Shaping a nanobody against a bacterial glutaredoxin

The starting design is a 121-residue nanobody that sits against the loops and neighbouring helices of a glutaredoxin family protein from Pseudomonadota.

Target sequence: MTTQLTVYTRRGCHLCNEMVQALERLRPELGFQLQDVDIDSDSELRSRYDTRVPVLAAGEVEICYYFLEEARLRAHLGASG

Starting nanobody: QVQLQESGGGLVQPGGSLRLSCAASGRTSEDALYSWFRQAPGKEREFVAVANFLYGRTFYADSVQGRFTVSRDDAKNTVYLQMNSLKPEDTAVYYCAIDPLEENELGQRYWGQGTQVTVSA

Modelled complex:
């Protein structure tokens, strides 16, 4: 089974681009799938994340935001069962 | 619980400098994000900068890169925003925020009340 991760982003957000790029560098090793979701496409997402992008999540679980926390990501992927 | 109070705002001429302070009281996490936002009249709150001082990571909005610097005084539990080469478009109320990163506090953000910065000839 391949874990699906979501990164919530915003257009013009350079910090968002940095997190996505870091995740793509980790994908060959860690094997997850990544979905990039623009928070401005949905009013609920905008309300929830407006001052907090980027956010890395797995379903309802927020793994980290602003900066990629590699250790937290690895712990989440290792705990999948 | 953490309470934040910004200070150091004021009126300054274009090209001038100000240093904002964000004093934290109450218990703060060793691993936390400190950020600055600003809100000009009639606009939405805008990201300015974020730092994790434990790991030495910082990031700045393009509009302030090279002019603003975030730092911390550990002895005073205070975070600073040094603003140089100020421009009229930097006029706003500046807010600091802290996001504890300990597991039992994830997603809990605390905001300050804001301090006014006005850049005008």
């Amino acid at each position: 089974m391949t874990t699906q991760l979501t990164v919530y982003t915003r257009r013009g957000c350079h910090l968002c681009n940095e997190m996505v790029q870091a995740l793509e560098r980790l994908r060959p090793e860690l094997g997850f799938q990544l979905q990039d979701v623009d928070i401005d496409s949905d009013s609920e997402l905008r309300s929830r994340y407006d001052t907090r992008v980027p956010v890395l999540a797995a379903g309802e679980v927020e793994i980290c935001y602003y900066f990629l926390e590699e250790a937290r990501l690895r712990a989440h992927l290792g705990a999948s069962g | 619980q953490v309470q934040l109070q910004e200070s150091g705002g004021g009126l300054v001429q274009p090209g001038g400098s100000l240093r904002l302070s964000c004093a934290a009281s109450g218990r703060t996490s060793e691993d936390a994000l400190y950020s600055w936002f600003r809100q000009a009249p009639g606009k939405e709150r805008e990201f300015v900068a974020v730092a994790n001082f434990l790991y030495g990571r910082t990031f700045y909005a393009d509009s302030v890169q090279g002019r603003f610097t975030v730092s911390r005084d550990d002895a005073k539990n205070t975070v600073y925003l040094q603003m140089n080469s100020l421009k009229p478009e930097d006029t706003a109320v500046y807010y600091c925020a802290i996001d504890p990163l300990e597991e039992n506090e994830l997603g809990q953000r605390y905001w300050g009340q804001g301090t006014q910065v006005t850049v005008s000839a």

Numbering runs sequentially along each chain and follows no antibody scheme. Structures come from computation rather than measurement, as does every verdict on whether a change helps, harms or leaves binding alone.

The nanobody's L33, V50, R57, F59 and D99 gather around three consecutive aromatic residues of the target, Y65, Y66 and F67. Its F37, R109 and W111 meet target T51, and its L106 rests on target R72. In the framework, D62 hydrogen-bonds to target H14, while E44 pairs with target R46 but lies near the like-charged target D50. Each round makes substitutions in the nanobody and compares the result with the parent, the best design so far.

Round 1. V50->F/R57->K alters two CDR2 residues: V50 packs against target Y66 and F67, and R57 lies on target F67 while hydrogen-bonding to the backbone of L68. The pair is predicted to weaken binding. No reliable pose emerges. Phenylalanine may crowd the rings, or lysine may lack arginine's flat, hydrogen-bonding tip, but the two effects cannot be separated.

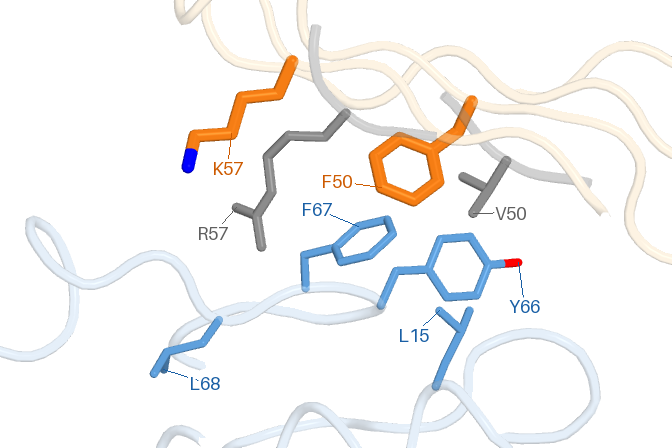
V50->F/R57->K beside target L15, Y66, F67 and L68, with old side chains gray, new ones orange and target residues blue. Each close-up shows one of several predicted models, with close polar atoms joined by dashes; the text follows the consensus of the predictions, so the two can differ.

Round 2. R109->S shortens a CDR3 residue that hydrogen-bonds to target Y66 and to both the side chain and backbone of target T51. Predicted binding is reduced, and the nanobody cannot be placed with confidence. Serine is polar, but probably too short to reach these partners.

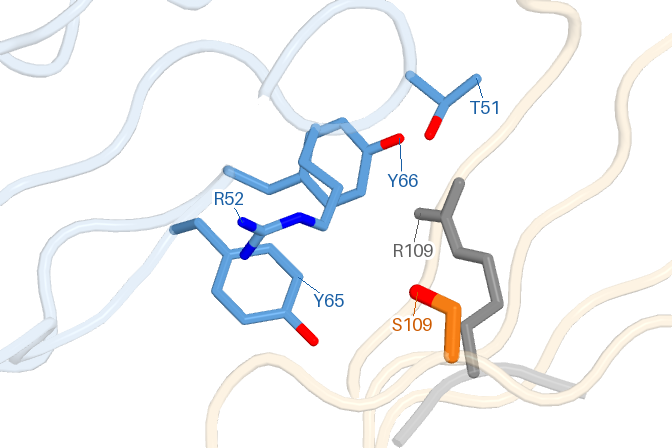
R109->S near target T51, R52, Y65 and Y66.

Round 3. F59->W/D99->S changes the CDR2 ring that packs among target H14, L15, E18 and F67, along with the CDR3 aspartate that touches and hydrogen-bonds to target Y65. By the model, this variant is less likely to bind. Its pose is uncertain; an oversized ring, a lost hydrogen bond or both could be responsible.

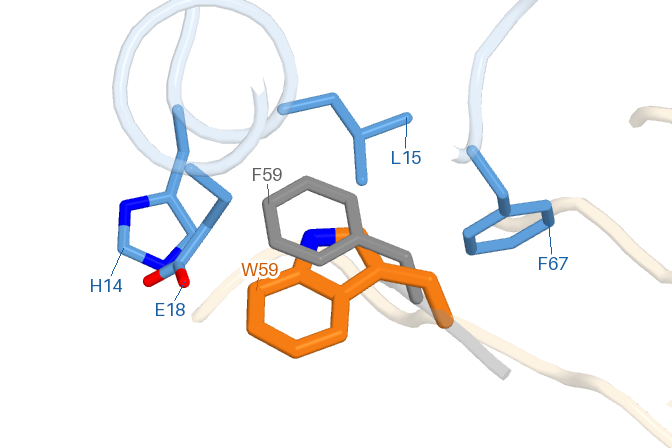
F59->W with target H14, L15, E18 and F67.

Round 4. In L33->Y/E103->P, the CDR1 leucine lies across target Y65, Y66 and F67, whereas the CDR3 glutamate has no lasting target contact. Predicted binding is improved, and this design becomes the parent. Y33 keeps all three packing partners and adds a hydrogen bond to the target Y65 backbone, while R109 gains packing on target R52. Tyrosine plausibly suits an aromatic patch with an available backbone group, though P103, still away from the target, may help by stiffening its loop.

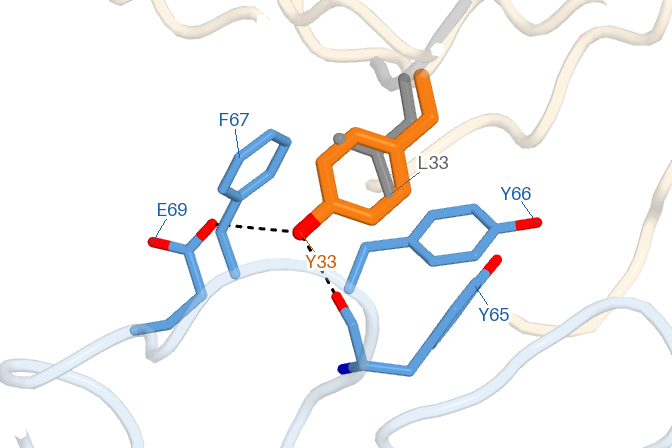
L33->Y against target Y65, Y66, F67 and E69.

Round 5. Y33->K puts a flexible, charged chain in place of the tyrosine that covers the target's three rings and bonds to its backbone. Predicted binding is much weaker, with no dependable pose. Lysine offers no ring for packing, and burying its charge among aromatics is probably costly.

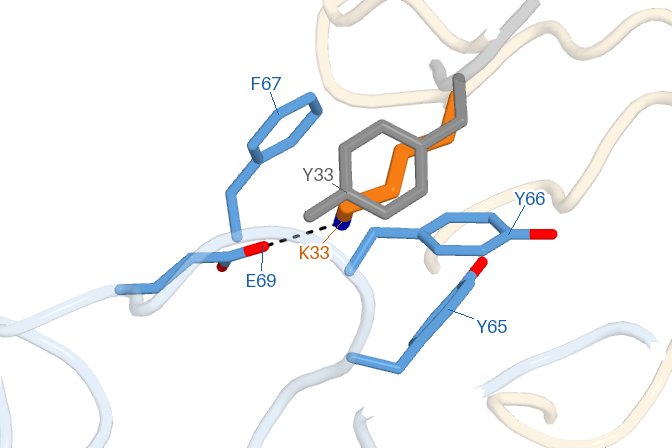
Y33->K beside target Y65, Y66, F67 and E69.

Round 6. Y33->M/D99->V replaces both residues that hydrogen-bond to target Y65 with nonpolar ones. The combination is predicted to impair binding severely. The model settles on no clear arrangement. Hydrophobic packing alone may be unable to replace those two bonds, although neither substitution is tested separately.

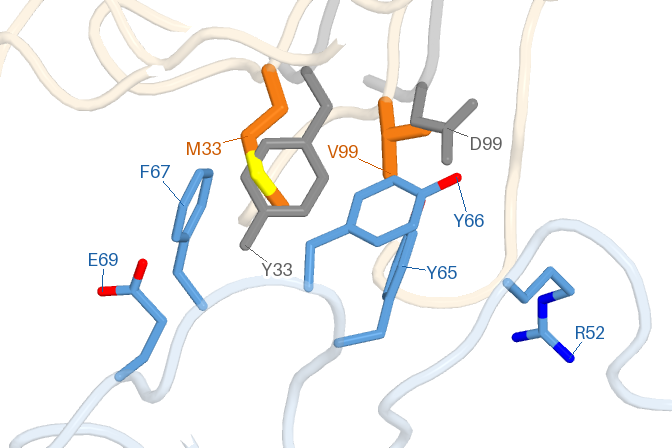
Y33->M/D99->V near target R52, Y65, Y66, F67 and E69.

Round 7. R109->Q removes the charge from the residue that hydrogen-bonds to target T51 and Y66 and now packs on target R52. This is predicted to strengthen binding, so Q109 joins the parent. Glutamine retains every one of those contacts. Unlike serine, it apparently has enough reach, and unlike arginine it places no positive charge beside target R52.

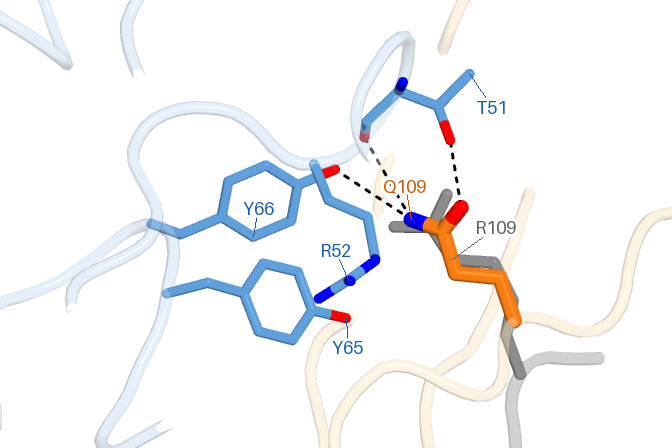
R109->Q with target T51, R52, Y65 and Y66.

Round 8. R57->S trims an arginine that, in this parent, packs on target F67 and forms a salt bridge with target E69. Predicted binding is weaker. Serine still touches F67, but the salt bridge disappears, as does the bond from Q109 to target Y66. A new hydrogen bond from the L101 backbone to target R72 seems insufficient compensation.

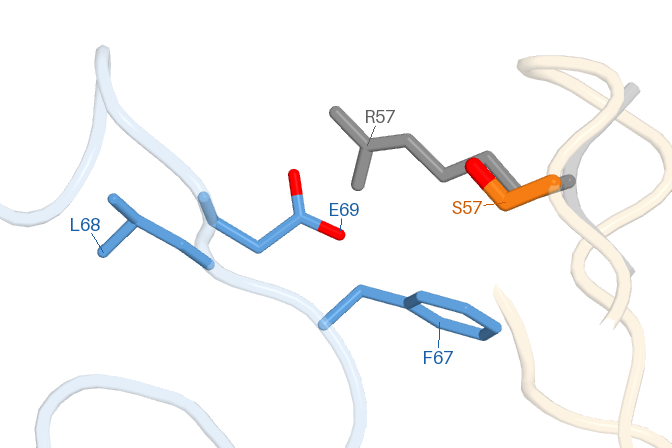
R57->S beside target F67, L68 and E69.

Round 9. Y33->P/L101->P replaces the tyrosine on the aromatic patch and a CDR3 leucine that only grazes target Y65. Predicted binding falls sharply. P33 reaches target Y65 and Y66 but loses F67 and the hydrogen bond, and P101 makes no stable contact. Nanobody D31, S35 and N52 find new partners, while the R57 salt bridge and the Q109 bond to the target T51 backbone vanish. Such scattered changes suggest that the prolines reshape the loops.

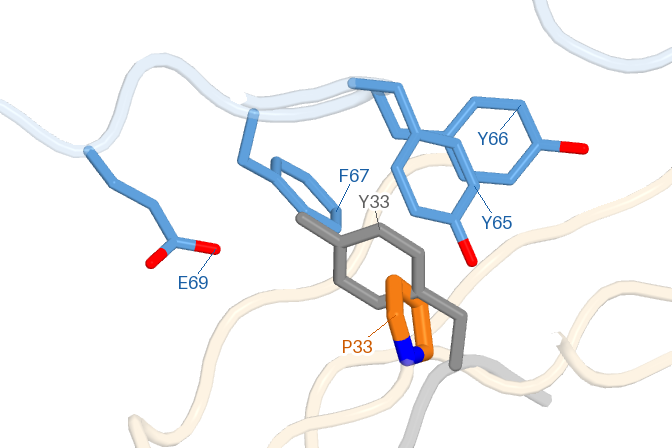
Y33->P against target Y65, Y66, F67 and E69.

Round 10. F59->G/D99->P removes the ring between target H14, L15, E18 and F67, and the aspartate bonded to target Y65. The variant is far less likely to bind, by the model. G59 merely brushes target L15 and F67, P99 hardly meets Y65, and Q109 loses its bond to the target T51 backbone. The likely cause is lost packing and hydrogen bonding, in unknown proportions.

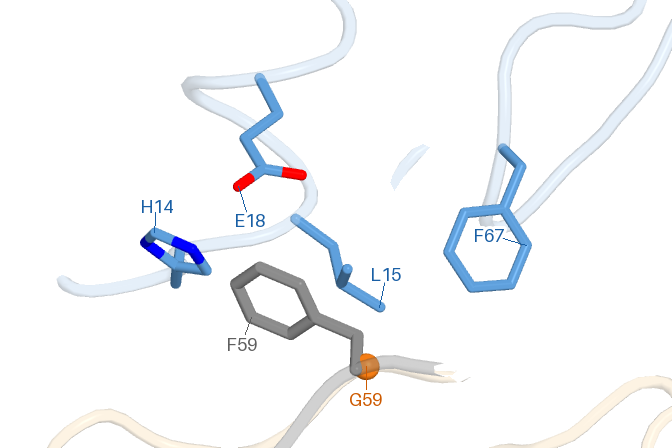
F59->G with target H14, L15, E18 and F67.

Round 11. G107->W adds a large ring at a CDR3 position in only glancing contact with target R52, E62 and Y65. Predicted binding is essentially unchanged, and the parent stays. Tryptophan packs on target R52 and Y65 and hydrogen-bonds to Y65. These gains may be offset by the loss of glycine's backbone freedom; extra contacts do not guarantee a better design.

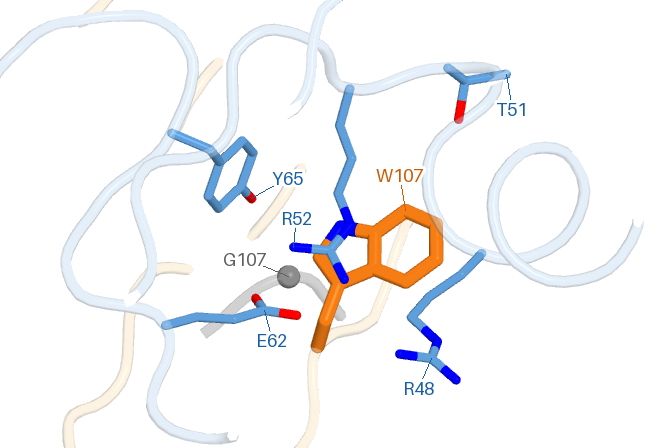
G107->W among target R48, T51, R52, E62 and Y65.

Round 12. Y33->W enlarges the ring that lies on target Y65, Y66 and F67 and bonds to the Y65 backbone. It is predicted to weaken binding greatly, leaving no trustworthy pose. Aromatic character alone is evidently insufficient. Since the smaller leucine is tolerated, tryptophan is probably too wide, and it also lacks tyrosine's hydroxyl.

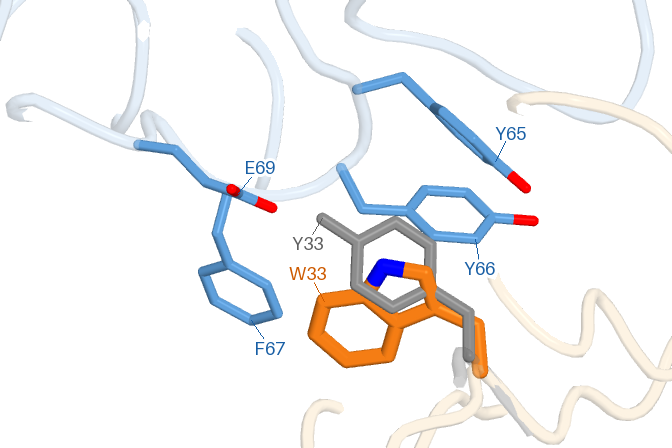
Y33->W beside target Y65, Y66, F67 and E69.

Round 13. V50->T/D99->S introduces hydroxyl groups in place of the valine against target Y66 and F67 and the aspartate bonded to target Y65. Predicted binding is greatly reduced, and the docking is unresolved. Threonine resembles valine in shape but brings polarity to a hydrophobic contact. D99->S also appears in round 3, which makes it a suspect without isolating it.

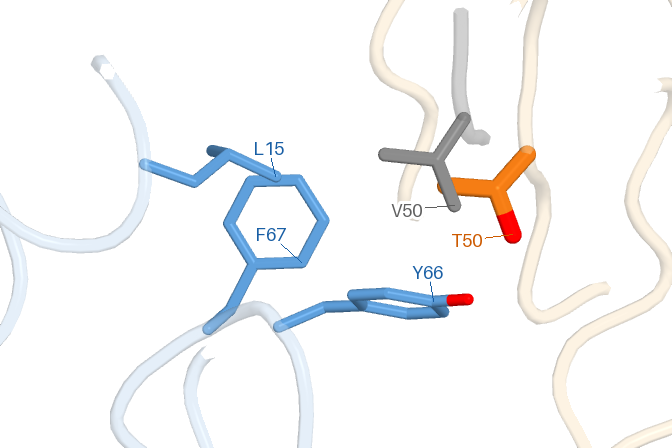
V50->T near target L15, Y66 and F67.

Round 14. S35->R places a long, charged side chain where a small serine scarcely touches target Y66. The model makes this variant much less likely to bind and finds no convincing pose. A lightly touching residue need not have room around it: arginine probably collides with its neighbours or buries its charge.

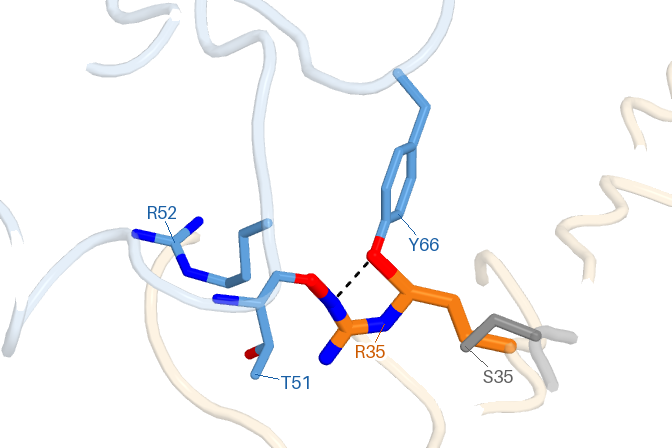
S35->R with target T51, R52 and Y66.

Round 15. N52->Y/R57->S changes a CDR2 asparagine with no regular target contact, together with the arginine that meets target F67 and E69. Predicted binding is about the same, so the parent is kept. Y52 and S57 both pack on target F67, while F59 loses that contact and the salt bridge is gone. Because R57->S alone is unfavorable in this same parent, the new ring appears to make up the loss.

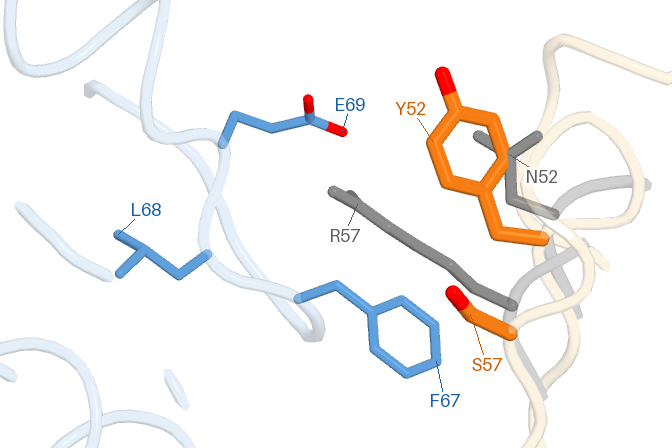
N52->Y/R57->S beside target F67, L68 and E69.

Round 16. Q109->D puts a shorter, acidic residue in place of the glutamine that bonds to target T51 and Y66 and packs on R52. This is predicted to impair binding strongly. D109 holds no target contact and F59 leaves target E18, although F47 now meets target Y66 and the L101 backbone bonds to target R72. Like serine, aspartate probably falls short, and it cannot donate a hydrogen bond to a backbone carbonyl.

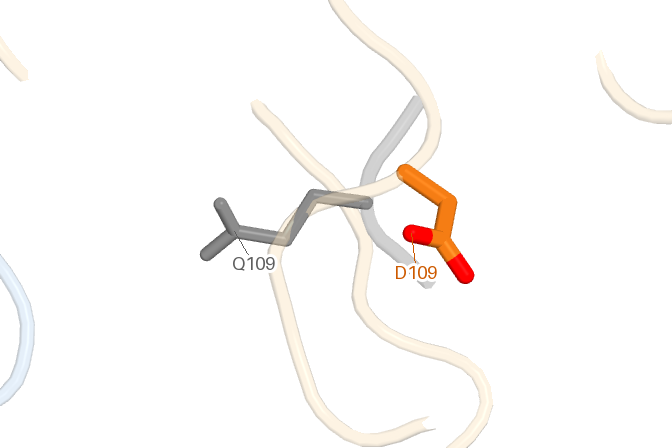
Q109->D, with the old binder overlaid on the new pose and no target residue near enough to draw.

Round 17. T58->I/N104->G alters a CDR2 threonine that just skims target F67 and a CDR3 asparagine without a persistent target contact. Predicted binding is stronger, and both substitutions enter the parent. I58 still only skims F67, and G104 stays clear of the target, so contacts do not explain the gain. Either substitution might help its loop adopt a suitable shape.

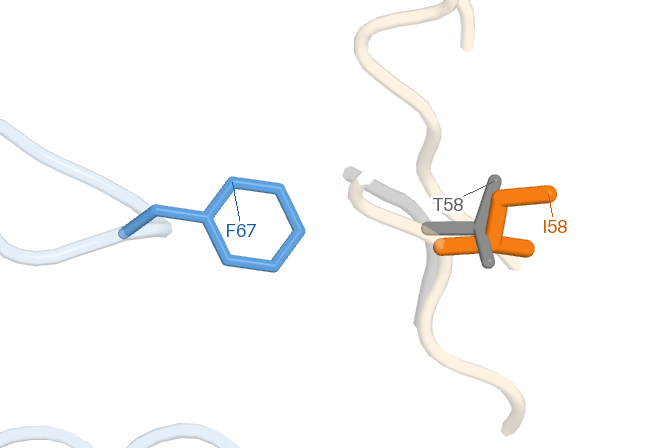
T58->I next to target F67.

Round 18. L101->D makes an acid of the leucine that lightly touches target Y65 and R72. Predicted binding is far weaker. Yet D101 forms a salt bridge with target R72, Y33 bonds to target E69, and L106 packs on target R52 and E62. These gains leave the result unexplained, though stripping water from aspartate or rearranging CDR3 could cost more than they return.

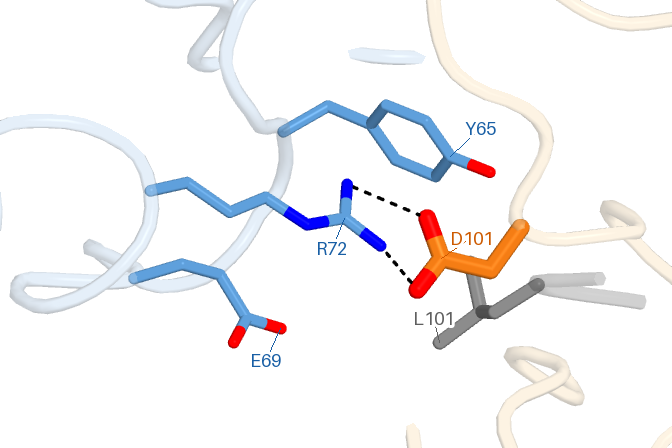
L101->D near target Y65, E69 and R72.

Round 19. P100->T/L101->D pairs that same replacement of the leucine near target Y65 and R72 with removal of a proline that has no steady hold on the target. Again predicted binding is greatly reduced. Neither new residue keeps a target contact, and R57 loses its salt bridge, despite new links from Y33 to target E69 and from D99 and the G107 backbone to target R52. Round 18 suggests that L101->D could account for the loss by itself.

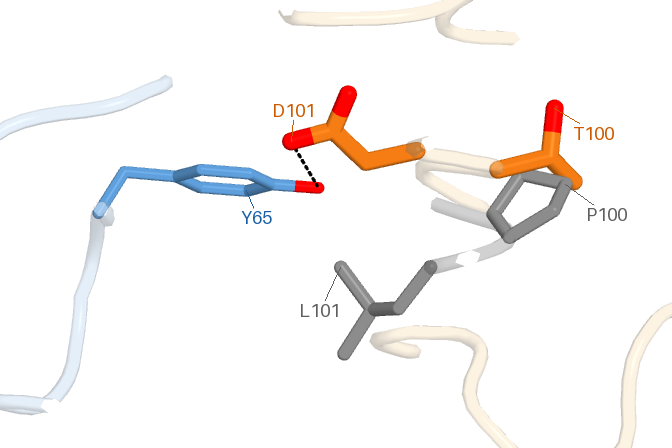
P100->T/L101->D with target Y65.

The best design overall is the one from round 17, carrying L33->Y/T58->I/E103->P/N104->G/R109->Q. Its predicted binding is much stronger than that of the start, and its interface is modelled with confidence.

Final nanobody: QVQLQESGGGLVQPGGSLRLSCAASGRTSEDAYYSWFRQAPGKEREFVAVANFLYGRIFYADSVQGRFTVSRDDAKNTVYLQMNSLKPEDTAVYYCAIDPLEPGELGQQYWGQGTQVTVSA

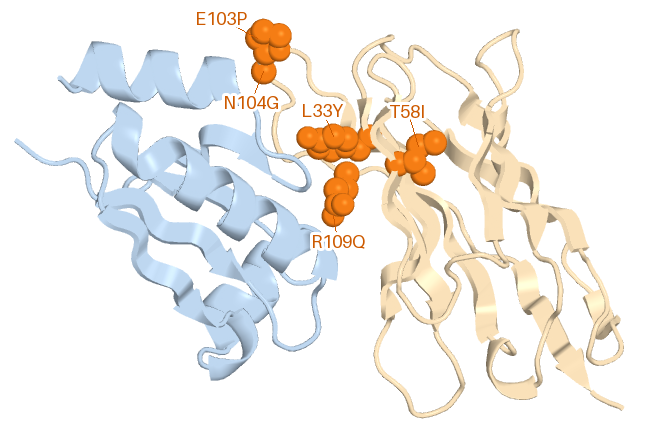
The final complex, with the target pale blue, the nanobody pale orange and side chains that differ from the start as orange spheres.

For this target, the predictions favor close, well-sized packing on its Y65, Y66 and F67. The preferred cover is a nanobody tyrosine at 33 that also bonds to the target backbone. Around it, the best design keeps a small hydrophobic valine at 50, a phenylalanine at 59 reaching the target's helix, and an aspartate at 99 bonded to target Y65, though these three are only ever changed alongside other residues.

Toward the edges, the predictions favor a long, neutral hydrogen-bonding glutamine at 109 facing target T51, R52 and Y66, and an arginine at 57 paired with target E69, for which a tyrosine at 52 can compensate. Nanobody F37 and W111 on target T51, and D62 on target H14, complete the interface but remain untested. The changes to avoid are lysine or tryptophan at 33, short polar residues at 109, arginine at 35 and aspartate at 101, even when it offers a salt bridge.